The starting design was a 123-residue nanobody that sat across the β-sheet face of a cold-shock domain (CSD) protein, with all three CDRs touching it.

Target sequence: MSQRVRGTVKWFNGDKGYGFITQENGPDLFVHYSEIRGSGFRTLNEGDKVEFEITEGKKGKQASGVVVIQ

Starting nanobody: QLQLQESGPGLVKPSETLSLTCTVSGGSSSSGYLDDGWIRQPPGKGLEWIGDIIDYEYTKYNPSLENRVTISVDTSKNQFSLKLSSVTAADTAVYYCARQGYDLRTGKLTDVRGQGTLVTVSS

Co-folded model of the target and the binder:
């Protein structure tokens, strides 16, 4: 079972397809647009509340399976 | 101080491949995320984004150029490169390399651009 954590989108650049999520305890986490779940446009907005799991990418931890929660 | 310097031929023949290298020197680069990219400015026109390679892994290209663009990295030489194939006179421009760094602990962005190099496409 993967752990799901919550955070807040710090910023996201839709043109370049990546951004960062801030978590309460820990460093900011990289998010690539391919990890955003949901229908329609794969993007995030500053301040969005999100739920995700932390996974290992090539250069460190990143956010995976990102879902916007309200 | 982080510095970026473009290098490569200033003259390229039509239909050939434009090839530029950006050498990164100076500064103690953080262990954060890096967004390395290329932009250009044709004479008398605005800046046009070409593409980026993020964290040495994810590439994203301007859709109008993506069929002709490759961006790559050589971490052993602190270099990243641009190849633009099948050039025409419309590709004559000043080409800039740029790096944006992101510090995971502070959330601070750093943003550095090279001085630019003119590449002319001409017979």
């Amino acid at each position: 079972m993967s752990q799901r954590v919550r955070g807040t989108v710090k910023w996201f650049n839709g043109d370049k397809g990546y951004g960062f999520i801030t978590q309460e305890n820990g460093p900011d986490l990289f998010v690539h647009y391919s990890e955003i779940r949901g229908s329609g446009f794969r993007t995030l907005n500053e301040g969005d509340k999100v739920e995700f799991e932390i996974t290992e990418g090539k250069k460190g931890k990143q956010a995976s399976g990102v879902v916007v929660i309200q | 101080q982080l510095q970026l310097q473009e290098s490569g031929p200033g003259l390229v023949k039509p239909s050939e491949t434009l090839s530029l290298t950006c050498t990164v020197s100076g500064g103690s680069s953080s262990s954060g995320y890096l967004d390395d990219g290329w932009i250009r400015q044709p004479p008398g026109k605005g800046l046009e984004w070409i593409g980026d390679i993020i964290d040495y892994e994810y590439t994203k290209y301007n859709p109008s150029l993506e069929n002709r663009v490759t961006i790559s990295v050589d971490t052993s030489k602190n270099q990243f490169s641009l190849k633009l194939s099948s050039v025409t006179a419309a590709d004559t421009a000043v080409y800039y390399c740029a790096r944006q760094g992101y510090d995971l602990r502070t959330g601070k962005l750093t943003d550095v651009r090279g001085q630019g190099t003119l590449v002319t496409v001409s017979s």

With each chain numbered sequentially rather than by an antibody scheme, the target presented an aromatic patch of W11, Y18, F20, F30 and H32, bordered by charged loops. Binder Y33, I54, Y58, Y102 and L104 covered the patch. At its edges, binder D35 and D52 formed salt bridges with target K16, while binder residues 55 to 57 lay against target K58 and K59. All structures and binding outcomes here are computational estimates, and none has been measured.

The first variant, D55A in CDR2, was computed to be strongly favorable and became the working design. Aspartate had rested against target K59, whereas alanine touched target F30, and CDR1 gained hydrogen bonds to target K59 and G60. A small nonpolar group probably suited the edge of the aromatic patch and let the neighboring loops settle together.

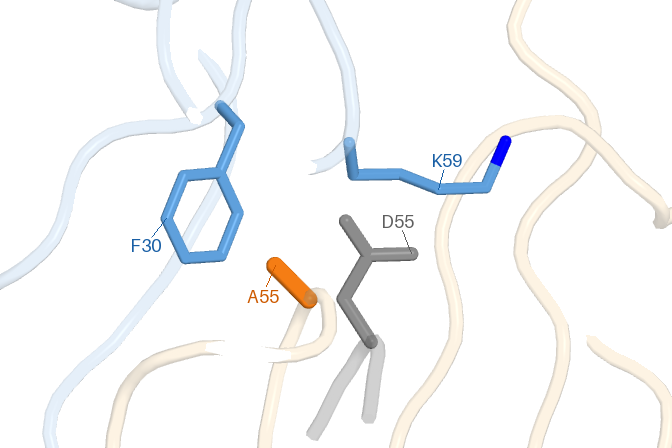
D55A is shown with the old side chain in gray, the new one in orange, and target F30 and K59 in blue. These views use one predicted model apiece and draw its polar contacts as dashes; the discussion ignores those that don't recur across predictions.

K60R came out neutral in the calculation and was not kept. Arginine preserved lysine's hydrogen bond to the backbone of target D15 and also leaned on target K16. That lysine gained a hydrogen bond from binder Q100 but lost its salt bridge to binder D52, plausibly an even trade.

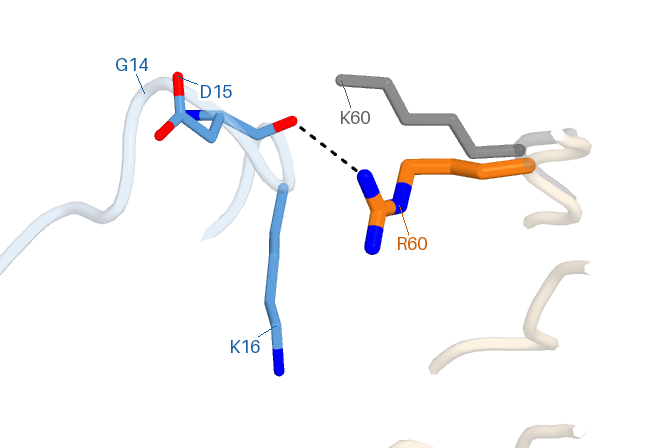
Binder K60R beside target G14, D15 and K16.

Y56G was computed to be unfavorable. The tyrosine had lain against target K59, and glycine only grazed that loop. The CDR1 hydrogen bonds to target K59 and G60 disappeared too, suggesting that the ring helped position the target loop for other partners.

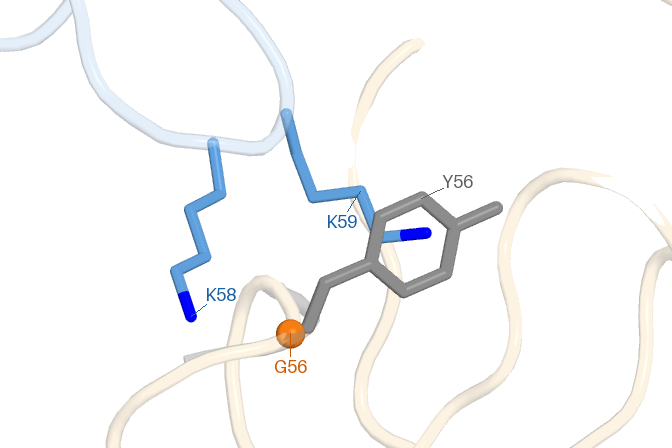
Binder Y56G with target K58 and K59.

In CDR1, D35W was computed to be highly unfavorable. Tryptophan still touched target Y18, but gave up aspartate's hydrogen bond to it and the salt bridge to target K16. Binder L104 also lost contact with target F20. Extra nonpolar surface apparently could not replace the carboxylate's polar interactions.

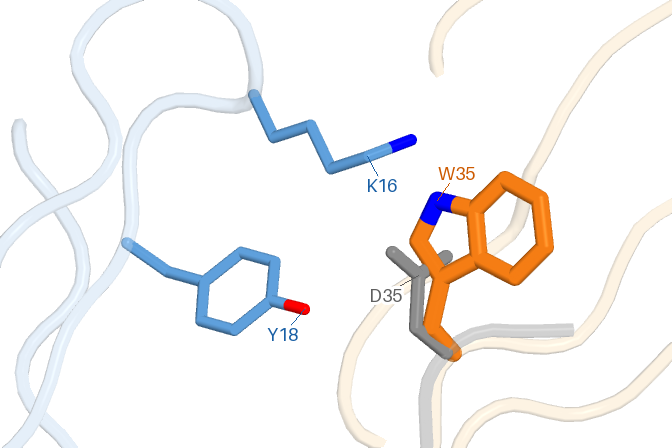
Target K16 and Y18 around the D35W substitution.

The prediction for Q100E in CDR3 was essentially unchanged, so glutamine stayed. A hydrogen bond to target Y18 gave way to a salt bridge with target K16. Since that lysine already had acidic partners, another may have added little.

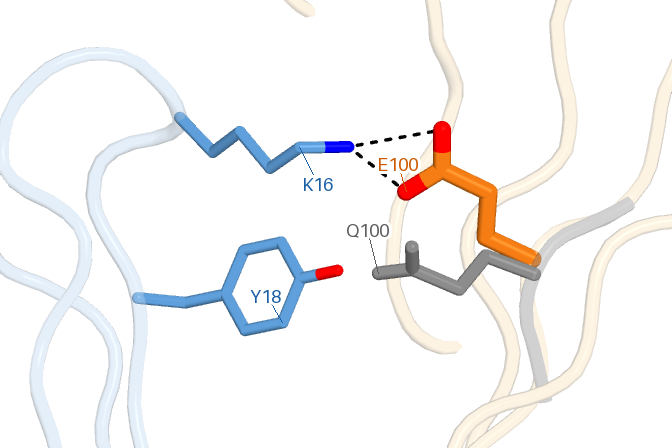
Binder Q100E near target K16 and Y18.

Y58D was computed to be strongly unfavorable. The binder tyrosine had packed against target F30 and H32 and hydrogen-bonded to target Q62. The variant could not be placed reliably, so its contacts are unknown, but a short, charged side chain would be a poor cover for those rings.

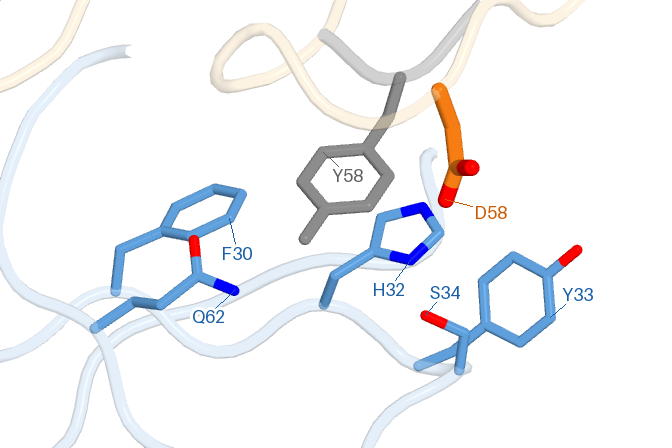
Y58D, overlaid on the earlier design's pose, with target F30, H32, Y33, S34 and Q62.

Y33Q was computed to be favorable and joined D55A in the working design. Tyrosine had touched target F20, F30 and K59 and bonded to the backbone of target G60 and K61. Glutamine made only a backbone hydrogen bond to target K59, but neighboring binder L34 now covered target Y18, F20 and F30. The benefit may therefore have come from CDR1 rearranging.

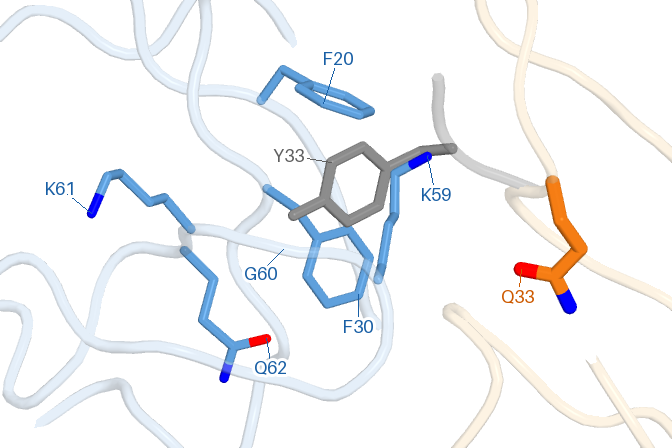
Binder Y33Q with target F20, F30 and K59 through Q62.

The charge reversal D35K gave a very unfavorable prediction, with no dependable binding pose. It removed the carboxylate that had engaged target K16 and Y18, and presumably set one positive charge against another. Together with D35W, it pointed to a need for the acid here.

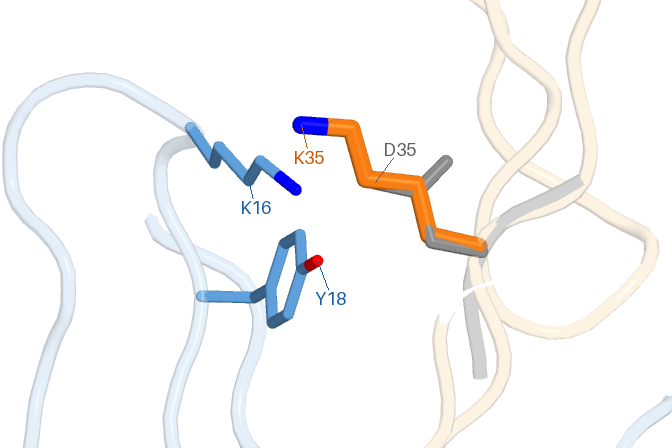
Binder D35K alongside target K16 and Y18.

Y102N was computed to be strongly unfavorable as well. Tyrosine had lain against target W11 and F20 while hydrogen-bonding to target K10 and D28. Asparagine kept the W11 contact and found a bond to target Y18, but seemed too small to span the original partners.

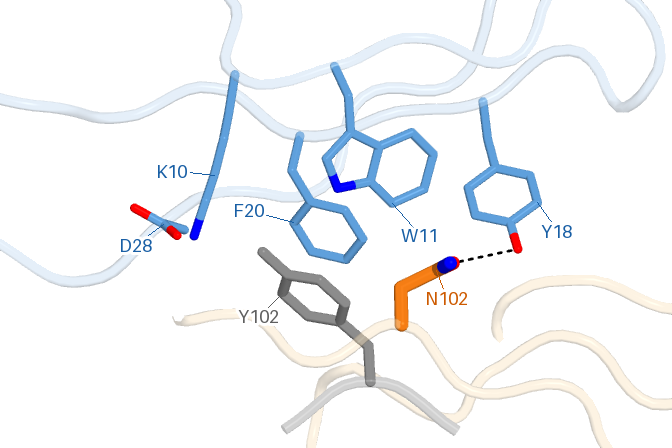
Binder Y102N among target K10, W11, Y18, F20 and D28.

For G32Y, the computed effect was unfavorable. Glycine had only brushed target K59, while tyrosine reached target F20, F30 and K59. However, binder Q33 lost its backbone hydrogen bond to K59, and binder A55 and L104 lost contacts with target K59 and D28, respectively. Accommodating the ring may have cost more than it returned.

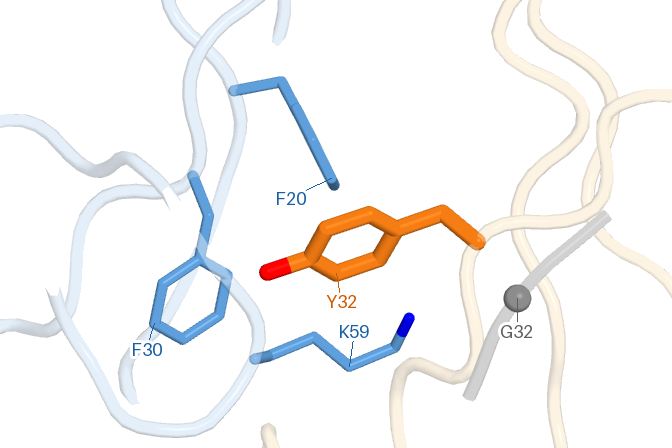
Target F20, F30 and K59 around the G32Y substitution.

I54F was computed to be highly unfavorable. Isoleucine had fitted against target Y18 and F30, and with phenylalanine no trustworthy pose emerged. Both side chains are hydrophobic, so the likely problem was the size and shape of the ring.

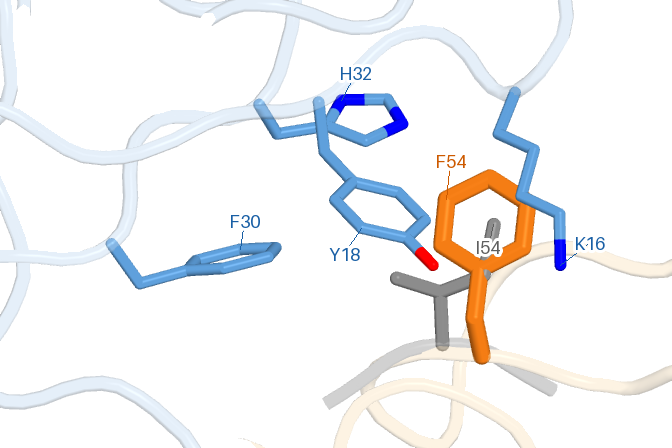
Binder I54F with target K16, Y18, F30 and H32.

The calculation rated Y102W unfavorable. Tryptophan retained the packing against target W11 and F20 and touched target K10, but the hydrogen bonds to target K10 and D28 were gone. Its smaller penalty relative to asparagine suggested that both tyrosine's ring and its hydroxyl contributed.

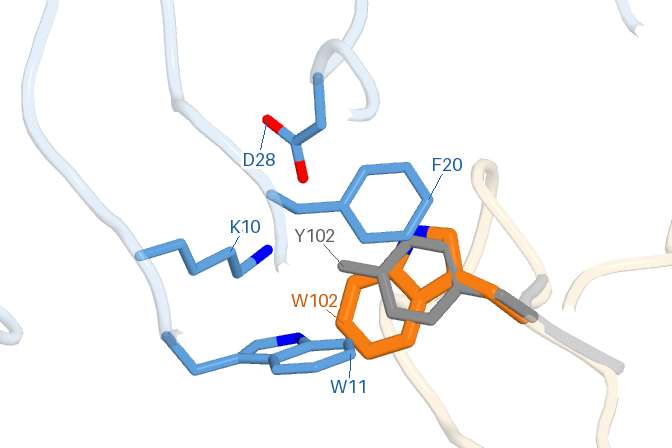
Binder Y102W beside target K10, W11, F20 and D28.

G32M was computed to be strongly favorable and was carried forward, making the working design G32M/Y33Q/D55A. The backbones of binder M32 and S29 now hydrogen-bonded to target K59. Binder Q33 moved onto target F20 and F30, while binder L34 left target Y18 and F20. The methionine side chain had no clear packing partner on the target, so it may have acted by reshaping CDR1.

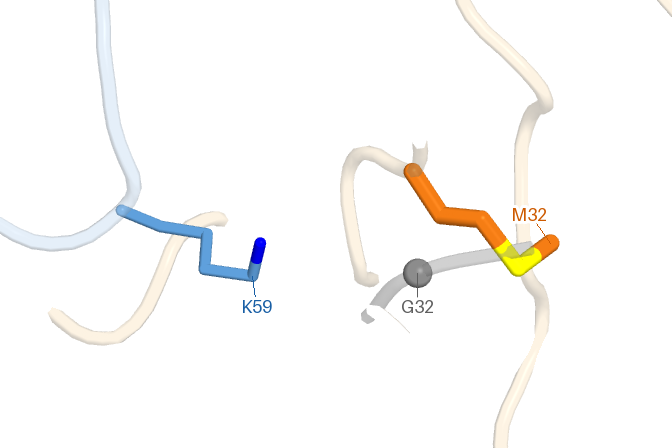
Binder G32M next to target K59.

S29D made no appreciable computed difference and was left out. Either residue bonded to target K59 through its backbone, which probably explains the tolerance. The added negative charge formed no salt bridge, despite the nearby lysine.

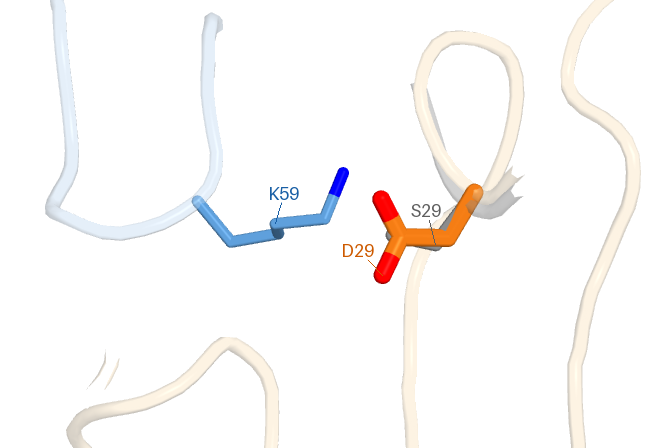
The S29D substitution with target K59.

Y102R was computed to be very unfavorable, and the complex could not be modelled with confidence. Arginine removed the ring that had contacted target W11, F20 and D28, and may also have brought a positive charge too near target K10.

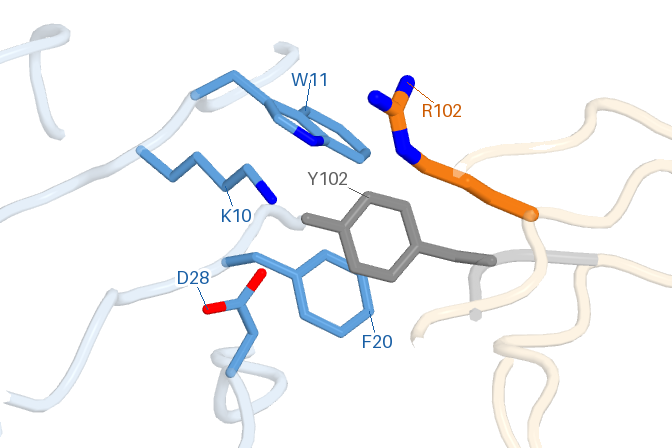
Binder Y102R among target K10, W11, F20 and D28.

A strongly unfavorable prediction followed for A55M. Methionine kept alanine's contact with target F30 and added one with target K59, but binder Q33 lost both its packing and its hydrogen bond to that lysine. Like the original aspartate, methionine may have taken up room needed for CDR1 and the target loop to meet.

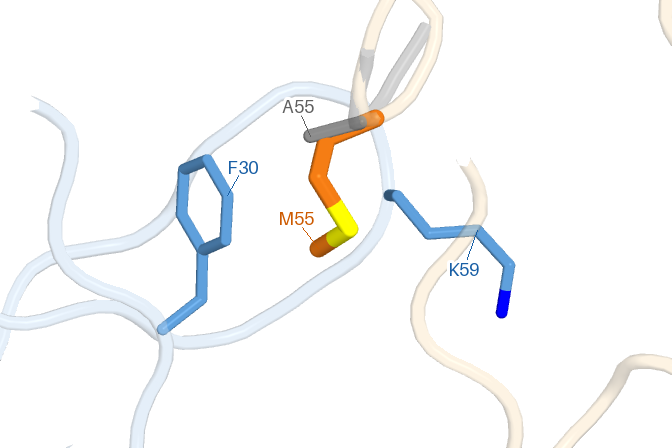
Binder A55M with target F30 and K59.

M32T was computed to be highly unfavorable. Threonine made no consistent target contact, binder S29 lost its bond to target K59, and binder L34 replaced Q33 on the aromatic patch. A β-branched residue may have disfavored the loop shape that methionine allowed.

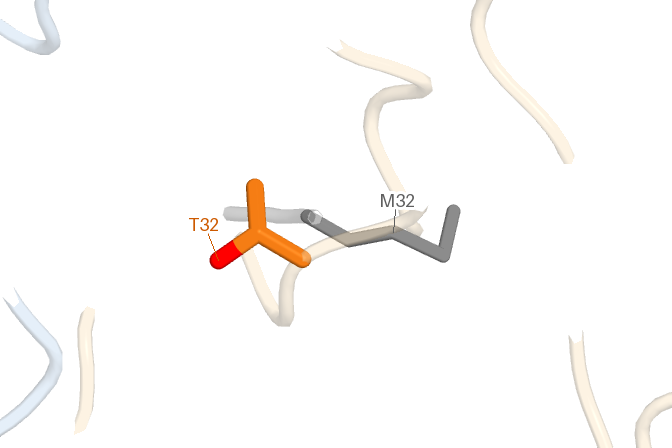
A close view of the binder's M32T substitution.

Q33H came out unfavorable in the calculation. Histidine touched target Y18, F20 and F30, but gave up glutamine's packing against target K59 and its hydrogen bond to that residue's backbone. Glutamine had now outperformed two ring-bearing residues here, perhaps because its flexibility better suited the loop.

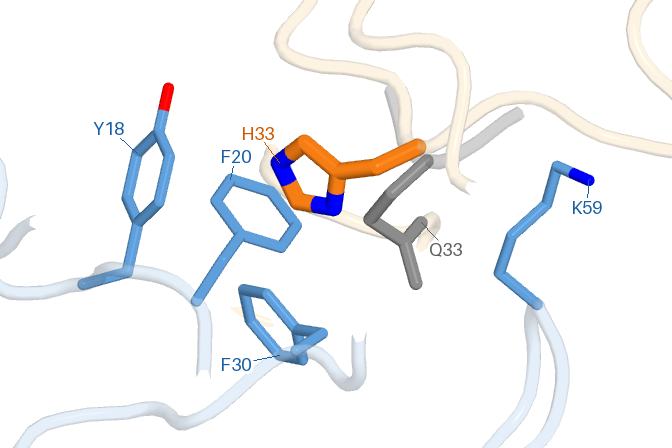
Binder Q33H with target Y18, F20, F30 and K59.

The best design overall was G32M/Y33Q/D55A, which had a confidently modelled interface and was computed to be far more favorable than the start.

Final nanobody: QLQLQESGPGLVKPSETLSLTCTVSGGSSSSMQLDDGWIRQPPGKGLEWIGDIIAYEYTKYNPSLENRVTISVDTSKNQFSLKLSSVTAADTAVYYCARQGYDLRTGKLTDVRGQGTLVTVSS

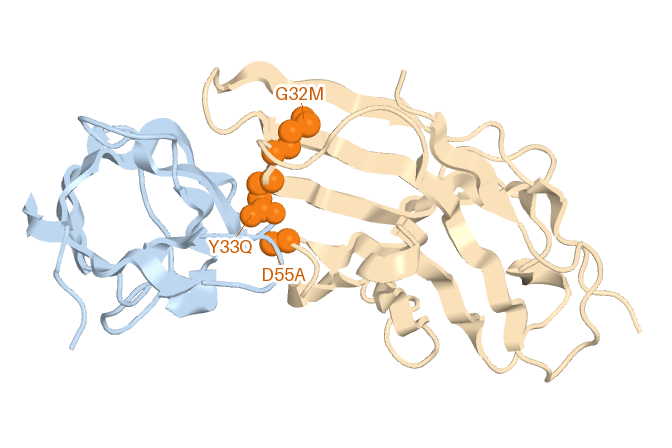
The whole final complex, with the target in pale blue, the binder in pale orange and the side chains that differ from the start as orange spheres.

For this target, the predictions favored a binder that covered the aromatic patch with well-fitted side chains and satisfied the polar groups around it. Binder position 35 called for aspartate, facing target K16 and Y18, and position 54 for isoleucine, against target Y18 and F30. Tyrosine combined packing with hydrogen bonding at binder position 58, against target F30, H32 and Q62, and at position 102, against target K10, W11, F20 and D28. Around the target's K59 loop, the preferred binder residues were methionine at 32, a flexible glutamine at 33, a small alanine at 55 and tyrosine at 56.

The predictions argued against extra bulk at binder positions 54 and 55, losing the acid at 35, replacing the tyrosines at 56, 58 or 102, and placing rings at 32 or 33 or threonine at 32. Extra acids at 29 and 100 brought no computed gain despite the target's many lysines. Shape and well-placed hydrogen bonds appeared to count for more than added charge or size.